Side-chain swaps in an antibody against a Bradyrhizobium antidote protein

The target is an addiction module antidote protein from an unclassified Bradyrhizobium: MSDRKADAKLFRDNPEAIAAYLSDAFEENDIDVILMAMNRVMRAQNVQALARESGLRRDKLYVTFSGETEPFLYRVMALLNALGVGLTVKARPPRPIPPRPKLGRPRKRSAGAPVD

The starting binder is an antibody Fv: VH: QVQLVESGGGVVRPGRSLRLSCAASGFTIRSYDFNWVRQAPGKGLEWVAYILTKLGLIYYRDSVKGRFTISRDDSKNTLYLQMNSLRTEDTAVYYCARAKKKRYRGDGKEVSEEVWGLGTTVTVSS VL: DIVMTQSPLSLSVTPGEPASISCRSSQSLVNFNRPSKLDWYLQKPGHSPQLLIYLVSKRASGVPDRFSGSGSGTEYTLKISRVEAEDVGVYYCMQSRTGPFTFGQGTKLEIK

Here is the predicted structure of the unmutated complex.
């Protein structure tokens, strides 16, 4: 349950606040969390104006960021651009090497462990 | 050690309110996310609400929306569940649970764990 | 809402024998290229629930290796290779892919 008035005060027409909030959401590295955060920011805007600026239909905008389906990357980028923010990437810190899986026979493995 | 302790349960009539507390020790609630889960007598587990603390995202099951509110007091390291307009079907043991978070030990071993309280009983009856 | 259906609902096992509990979701829990958000819990008599398995197959801290999880899509399984007396309780699967998060109905495991 989000308070639309409170969210509007935080995020409406405020790209610095939007960038900080969504950067934190992307650091969670979980698409469901990212979509929920984007939805919150989107609903804090004048959604009609956001639809025009992003090139996404208003009805489609709500459905696309509902978390029900995977959005195409270009739709994510269109929404972010309309919000006045953009994507960048940064290196993640190296993670500790986990213990090797125990297998019936050894197999070749790279020195790096899966990230997560 | 790391612990969650729920309190604030009791016996109340329908339409009344209760505030449950979930006091944390051994860690800072601000750094974690939480679920509230309930279990009616003789029944299975039912998810009630979730708070993703860092992002201020709070989500409730439909049957409690508008009646239940999660809040927190970081200075008391305590999470709250305000329950208004209670109904007989809200009768249950209520648990707070710290959502699992992937961690790595000094030796590199991956661990992930949840922390559950012992629960507090809410009984709503005429 | 995603309905989680467990079978069997009750299981009586001789100590030392294997046990298997299935959990079916009404919708796919596929999580892009990541493991499904499907967890298993045990609630021992008189206790709070405890996490056994997360992300389909990963054992939580302190969980014995006789517990294993598998599955994909809409079908998931918890296996106990050799049941011990301490394994008595009710087992639940839970999905957290889509809100509202939902548990299965539970499977009560008893010792013969």
């Amino acid at each position: 349950m989000s308070d639309r008035k409170a969210d509007a005060k935080l995020f409406r027409d405020n790209p610095e606040a939007i960038a900080a909030y969504l950067s934190d959401a992307f650091e969670e590295n979980d698409i469901d969390v990212i979509l929920m955060a984007m939805n919150r920011v989107m609903r804090a805007q004048n959604v009609q104006a956001l639809a025009r600026e992003s090139g996404l239909r208003r009805d489609k905008l709500y459905v696309t960021f509902s978390g029900e389906t995977e959005p195409f990357l270009y739709r994510v980028m269109a929404l972010l651009n309309a919000l006045g923010v953009g994507l960048t990437v940064k290196a993640r810190p190296p993670r500790p090497i986990p213990p090797r899986p125990k297998l019936g026979r050894p197999r070749k493995r790279s020195a790096g462990a899966p990230v997560d | 050690q790391v612990q969650l302790v729920e309190s604030g349960g009791g016996v109340v009539r329908p339409g009344r309110s209760l505030r449950l507390s979930c006091a944390a020790s051994g860690f800072t609630i601000r750094s974690y996310d939480f679920n509230w889960v309930r279990q009616a007598p003789g029944k299975g587990l039912e998810w009630v609400a979730y708070i993703l603390t860092k992002l201020g995202l709070i989500y409730y099951r439909d049957s409690v929306k508008g009646r239940f509110t999660i809040s927190r007091d970081d200075s008391k390291n305590t999470l709250y569940l305000q329950m208004n307009s209670l109904r007989t079907e809200d009768t249950a043991v209520y648990y707070c649970a710290r959502a699992k978070k992937k961690r790595y030990r000094g030796d590199g071993k991956e661990v992930s764990e949840e922390v559950w309280g012992l629960g507090t009983t809410v009984t709503v009856s005429s | 809402d995603i309905v989680m259906t467990q079978s069997p609902l009750s299981l009586s096992v001789t100590p030392g024998e294997p046990a298997s509990i299935s959990c079916r979701s009404s919708q796919s829990l596929v999580n892009f290229n990541r493991p499904s958000k499907l967890d298993w819990y045990l609630q021992k008599p008189g206790h709070s629930p405890q996490l056994l398995i997360y992300l389909v197959s990963k054992r939580a801290s302190g969980v014995p290796d006789r517990f294993s999880g598998s599955g994909s899509g809409t079908e998931y399984t918890l296996k106990i290779s050799r049941v011990e007396a301490e394994d008595v309780g009710v087992y639940y699967c839970m999905q957290s892919r889509t809100g509202p998060f939902t548990f299965g109905q539970g499977t009560k495991l008893e010792i013969k």

The site centers on a helical stretch of the target from Y21 to R40, which mixes acidic and hydrophobic residues, and a loop from G67 to E70. Numbering is sequential along each chain. All structures and binding effects here are computed, not measured. Each trial is compared with the parent, the best design so far.

Problem: Do heavy-chain L57→I and light-chain R97→S bring about stronger binding than the parent's?

Solution: No; predicted binding roughly matches it. In CDR-H2, isoleucine still rests on target M36 but loses R40. In CDR-L3, serine gives up a salt bridge to target D32, which light-chain R34 takes over, perhaps compensating.

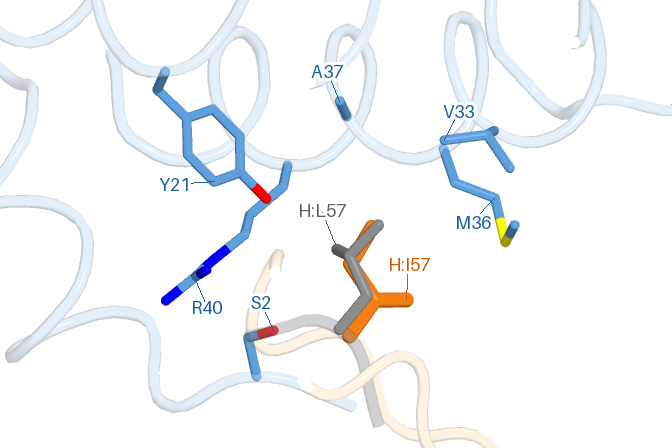
Heavy-chain L57→I near target M36 and R40, with the old side chain gray, the new one orange and target residues blue. Dashes in these pictures mark polar contacts in a single prediction; the text counts only contacts that most of the models share.

Problem: Would you keep the heavy-chain L52→K variant or drop it?

Solution: Either way; modelled binding hardly shifts. This CDR-H2 lysine keeps the contact with target V33 and adds a salt bridge to E28. The cost of shedding water may cancel the attraction, and the parent stays.

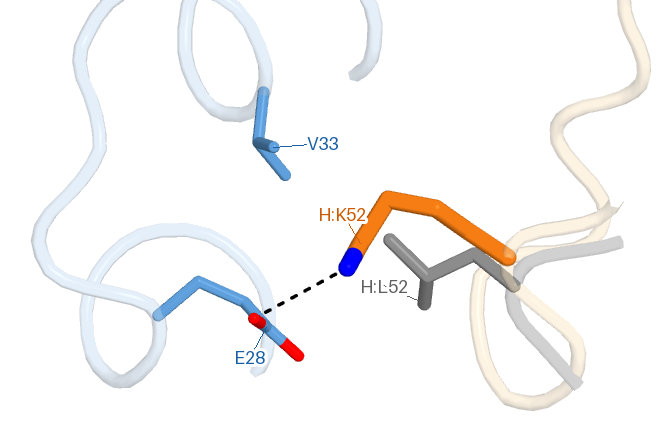
Heavy-chain L52→K beside target E28 and V33.

Problem: Could you tell me whether heavy-chain I58→L with light-chain F32→G improves affinity?

Solution: No, predicted affinity is steady. Either side chain at 58, in CDR-H2, only grazes target M1. Glycine removes the CDR-L1 ring from target I31 and E70, a loss possibly offset by a new hydrogen bond from the heavy-chain G56 backbone to target R40.

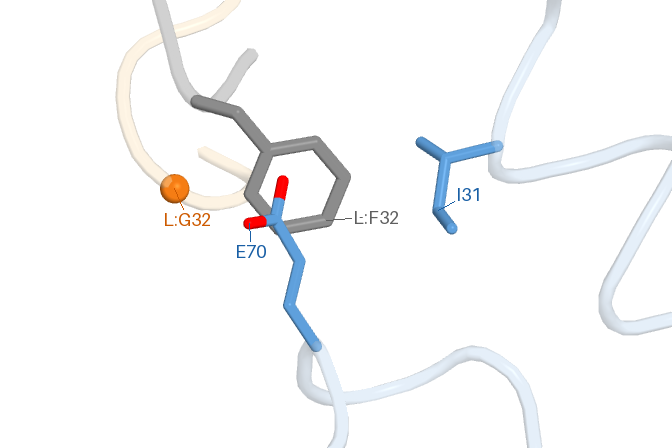
Light-chain F32→G beside target I31 and E70.

Problem: Explain briefly how heavy-chain K102→Y and R105→Y change binding.

Solution: They boost predicted binding, and both carry forward. Neither old CDR-H3 residue holds a stable contact, nor does Y102, but Y105 lies against target N29 and D30. The binder repositions: heavy-chain K101 pairs with target E28, and heavy-chain D33 no longer crowds that like charge. The gain may come from this rearrangement, and neither swap can be credited alone.

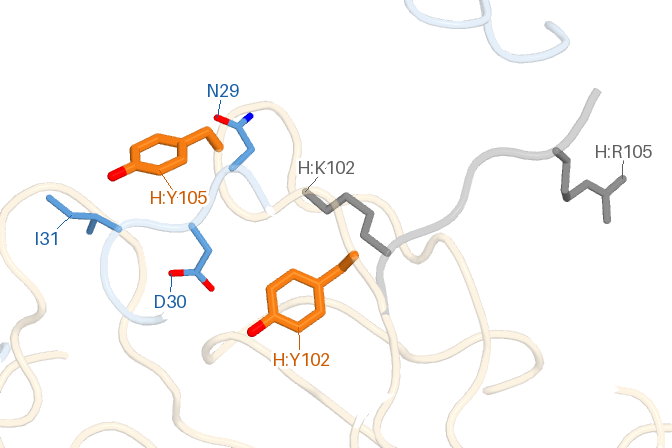
Heavy-chain K102→Y and R105→Y near target N29, D30 and I31, with the old binder laid onto the new pose.

Problem: Is heavy-chain L52→I with light-chain N31→K a gain or a loss, in your view?

Solution: Seemingly a gain in modelled binding, and this becomes the parent. Isoleucine touches target V33 as leucine does. In CDR-L1, asparagine merely brushes target D32, whereas lysine forms a salt bridge with it, hydrogen-bonds to the G67 backbone and leans on E68. A long, positive side chain plausibly suits this acidic patch, though the swaps are not tested apart.

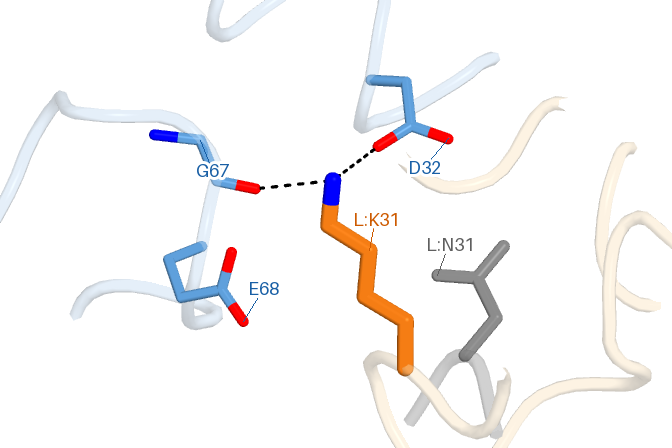
Light-chain N31→K with target D32, G67 and E68.

Problem: Are heavy-chain R103→F and Y105→F likely to strengthen binding?

Solution: No, they are predicted to be neutral. The pose moves, position 103 loses its faint contacts, and 105 goes from resting on target D30 to skimming N29. These CDR-H3 contacts seem to contribute little.

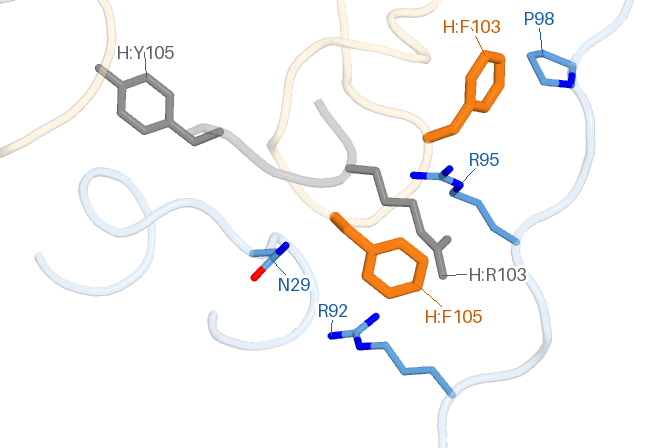
Heavy-chain R103→F and Y105→F near target N29, R92 and R95, with the old binder laid onto the new pose.

Problem: Does heavy-chain L55→V bring about stronger binding than the parent's?

Solution: No, predicted binding weakens. This CDR-H2 leucine nestles against target Y21, D24 and A25, while its backbone hydrogen-bonds to Y21 and R40. Valine keeps those bonds but loses D24, and heavy-chain L57 slips off target R40. A shorter side chain, branched nearer the backbone, probably fits the helix less well.

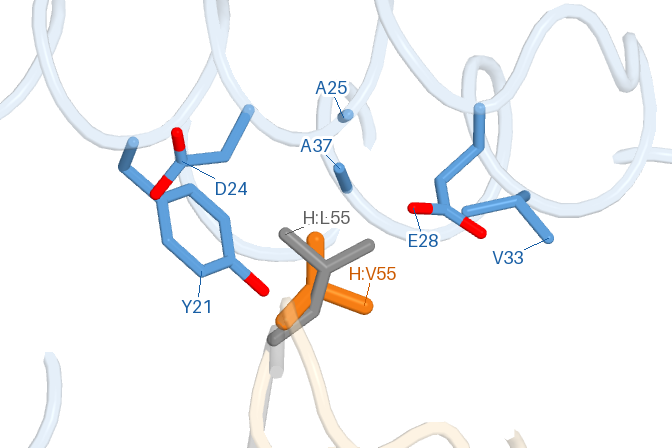
Heavy-chain L55→V beside target Y21, D24 and A25.

Problem: Would you keep or drop heavy-chain Y102→H with light-chain F32→N?

Solution: Either way; computed binding stays level, so the parent stands. In a shifted pose, histidine trades glancing contacts with target E28 and D30 for a hydrogen bond to D116. Asparagine retains target E70 but loses I31, L35 and T69. The contacts don't make clear why this costs so little.

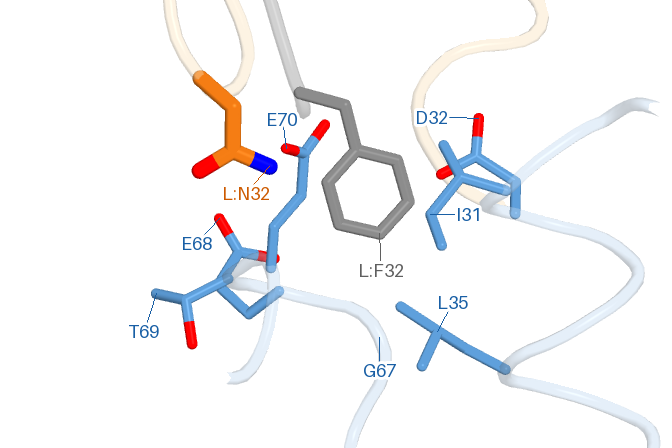
Light-chain F32→N near target I31, L35, T69 and E70.

Problem: Please tell me whether heavy-chain L55→A with light-chain K31→R improves affinity.

Solution: No, predicted affinity drops steeply. The variant cannot be placed reliably on the target, so its contacts are unknown. Alanine removes most of the leucine side chain while arginine preserves the lysine's charge, making position 55 the likelier cause, though both may contribute.

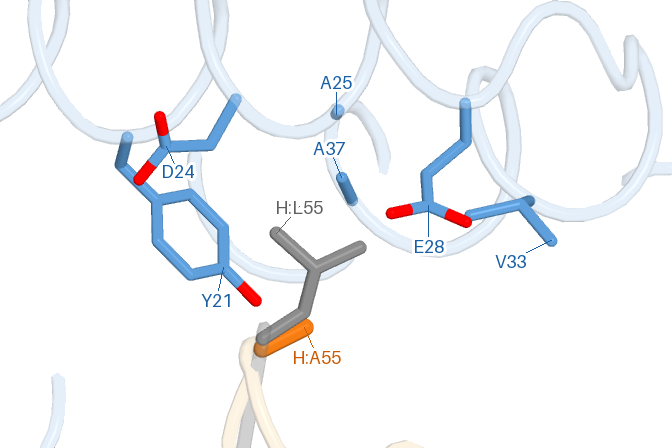
Heavy-chain L55→A near target Y21, D24 and A25, with the variant laid onto the parent's pose.

Problem: How does light-chain G99→P change binding?

Solution: It leaves predicted binding about as is. This CDR-L3 glycine has no lasting contact, while proline reaches target M36. The added hydrophobic contact is apparently too minor to matter.

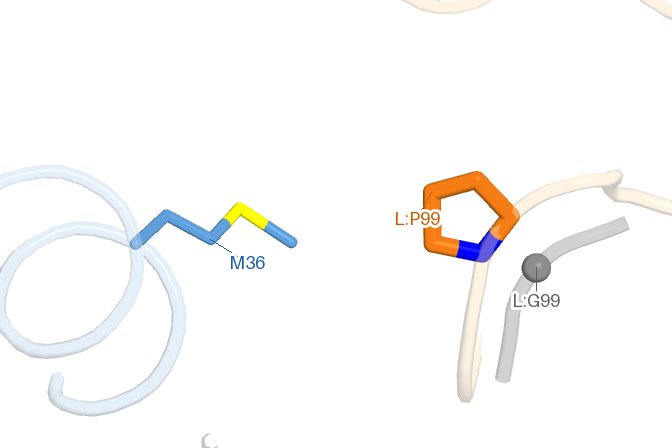
Light-chain G99→P beside target M36.

Problem: Would you call heavy-chain L55→V with R103→K a gain or a loss?

Solution: A loss, by prediction. Valine keeps all of leucine's partners this time, including target D24. Lysine 103 lacks arginine's fleeting contacts, and light-chain K37 loses its salt bridge to target D30. Since valine also hurts alone, a poorer fit at 55 is the likely common cause, rather than any single missing contact.

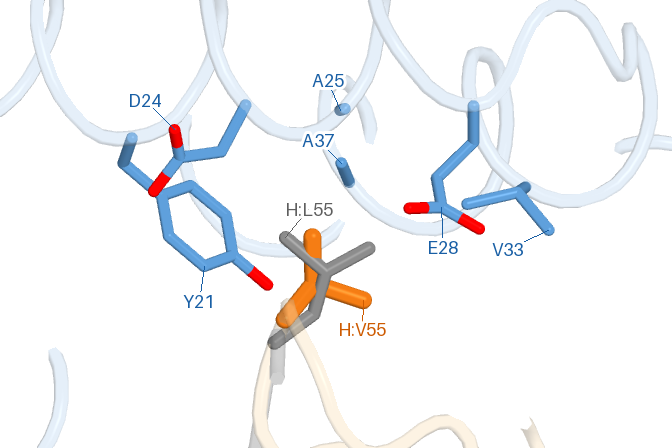
Heavy-chain L55→V among target Y21, D24, A25 and E28.

Problem: Is heavy-chain L55→G likely to strengthen binding?

Solution: No, it is expected to weaken it greatly. Glycine loses both the packing and the backbone hydrogen bonds to target Y21 and R40. The binder shifts, and heavy-chain L57 leaves target M36 and R40 for Y21. This suggests that the leucine side chain also holds the loop where its backbone can bond.

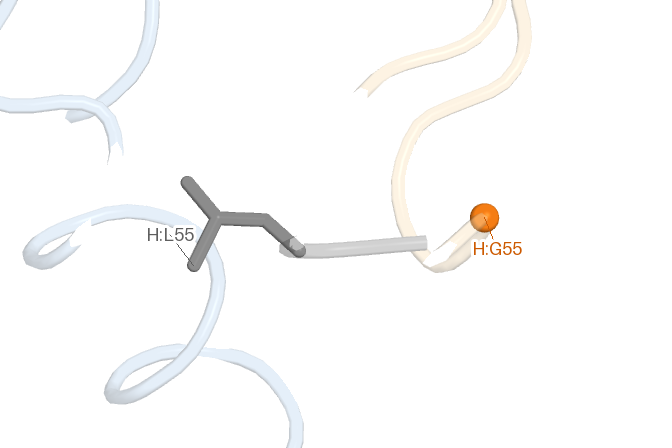
Heavy-chain L55→G, with the old binder laid onto the new pose.

Problem: Do heavy-chain L55→T and light-chain F32→G give stronger binding than the parent's?

Solution: No, modelled binding weakens. In an altered pose, threonine touches target Y21 and A25 but loses D24 and the backbone hydrogen bonds. Glycine exchanges the ring's packing for a backbone bond with target E68. As F32→G is tolerated in an earlier pairing, suspicion falls on the short, polar threonine.

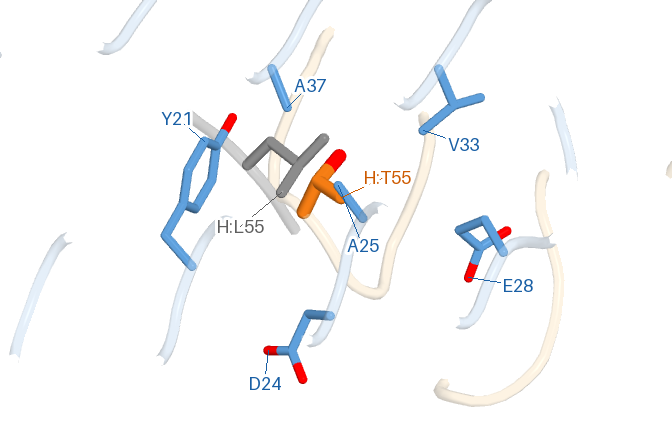
Heavy-chain L55→T beside target Y21, D24 and A25.

Problem: Would you keep the variant with heavy-chain G56→E and Y105→R, or drop it?

Solution: Either way; predicted binding barely moves, and the parent remains. Glutamate, in CDR-H2, only brushes target R40 and forms no salt bridge. Arginine loses tyrosine's contact with target D30, which cautions against crediting Y105 alone for the earlier gain.

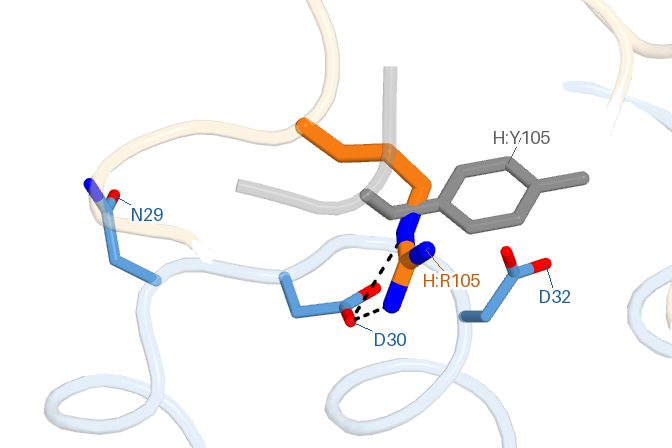
Heavy-chain Y105→R near target N29, D30 and D32.

Problem: Could you say whether heavy-chain D33→Y improves affinity?

Solution: Yes, predicted affinity improves, and the swap carries forward. This CDR-H1 aspartate puts a negative charge close to target E28. Tyrosine instead hydrogen-bonds to E28 and lies against both it and target V33, while heavy-chain K54 gains a salt bridge to E28. Relieving repulsion and adding contact probably both help.

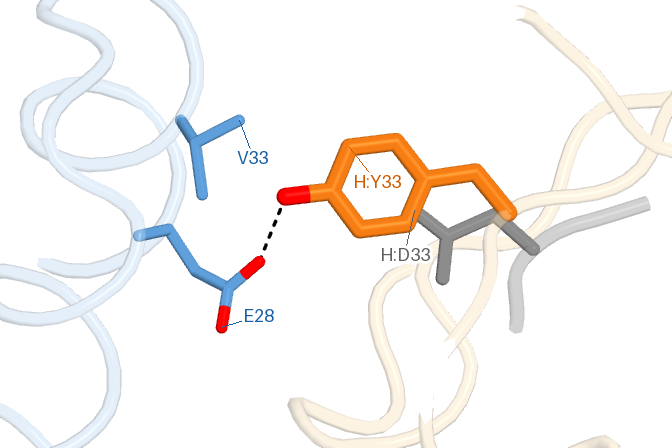
Heavy-chain D33→Y beside target E28 and V33.

Problem: Explain briefly how heavy-chain G56→D and R103→K change binding.

Solution: They leave computed binding much the same and are not kept. Aspartate, like glycine, only skims target R40, and position 103 stays in marginal contact with target N29. Both seem too peripheral for their charges to count.

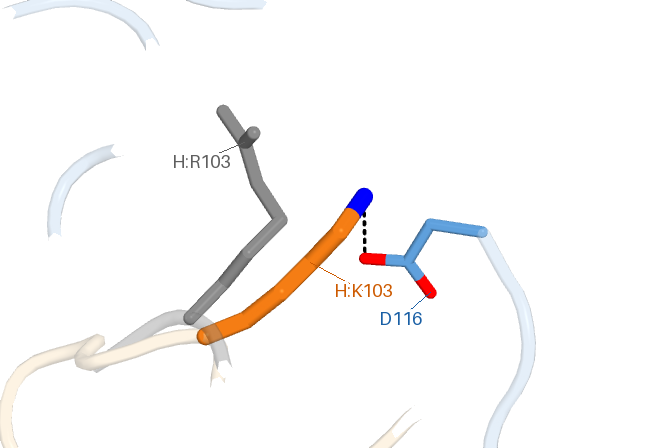
Heavy-chain R103→K and target D116, with the old binder laid onto the new pose.

The best design of the series carries heavy-chain D33→Y, L52→I, K102→Y and R105→Y with light-chain N31→K. It is predicted to bind far better than the start, and its interface is modelled with confidence: VH: QVQLVESGGGVVRPGRSLRLSCAASGFTIRSYYFNWVRQAPGKGLEWVAYIITKLGLIYYRDSVKGRFTISRDDSKNTLYLQMNSLRTEDTAVYYCARAKKYRYYGDGKEVSEEVWGLGTTVTVSS VL: DIVMTQSPLSLSVTPGEPASISCRSSQSLVKFNRPSKLDWYLQKPGHSPQLLIYLVSKRASGVPDRFSGSGSGTEYTLKISRVEAEDVGVYYCMQSRTGPFTFGQGTKLEIK

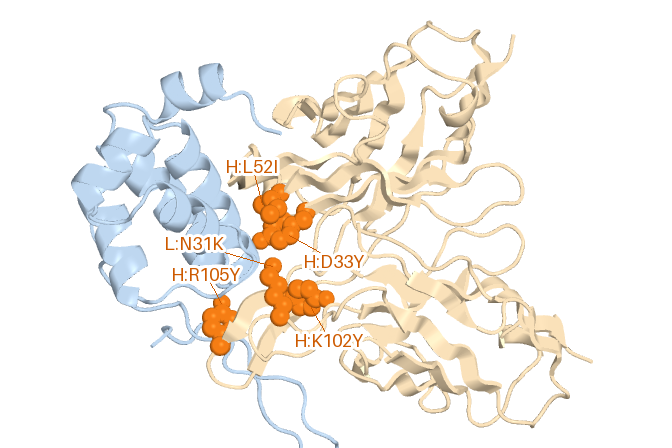
The final complex, with the target pale blue, the binder pale orange and side chains that differ from the start as orange spheres.

The predictions favor a hydrophobic anchor flanked by partners for the target's acidic residues. The anchor is heavy-chain L55, set against target Y21, D24 and A25 with its backbone bonded to Y21 and R40. Every variant with a smaller residue there fares worse, and those with alanine or glycine far worse. Nearby, heavy-chain I52 covers target V33, while heavy-chain L57 and Y59 cover target M36.

Around target E28, they favor tyrosine at heavy-chain 33, accompanied by salt bridges from heavy-chain K54 and K101. At light-chain 31, the favored design has a lysine, which joins light-chain R34, K37 and R97 in facing target D32, E68 and E70. The heavy-chain tyrosines at 102 and 105 help when introduced together, yet each is replaceable in the pairings tried, as are heavy-chain G56 and R103 and light-chain F32.

The predictions argue against shrinking heavy-chain L55, leaving an acid at heavy-chain 33, or assuming that every added salt bridge or peripheral contact brings tighter binding.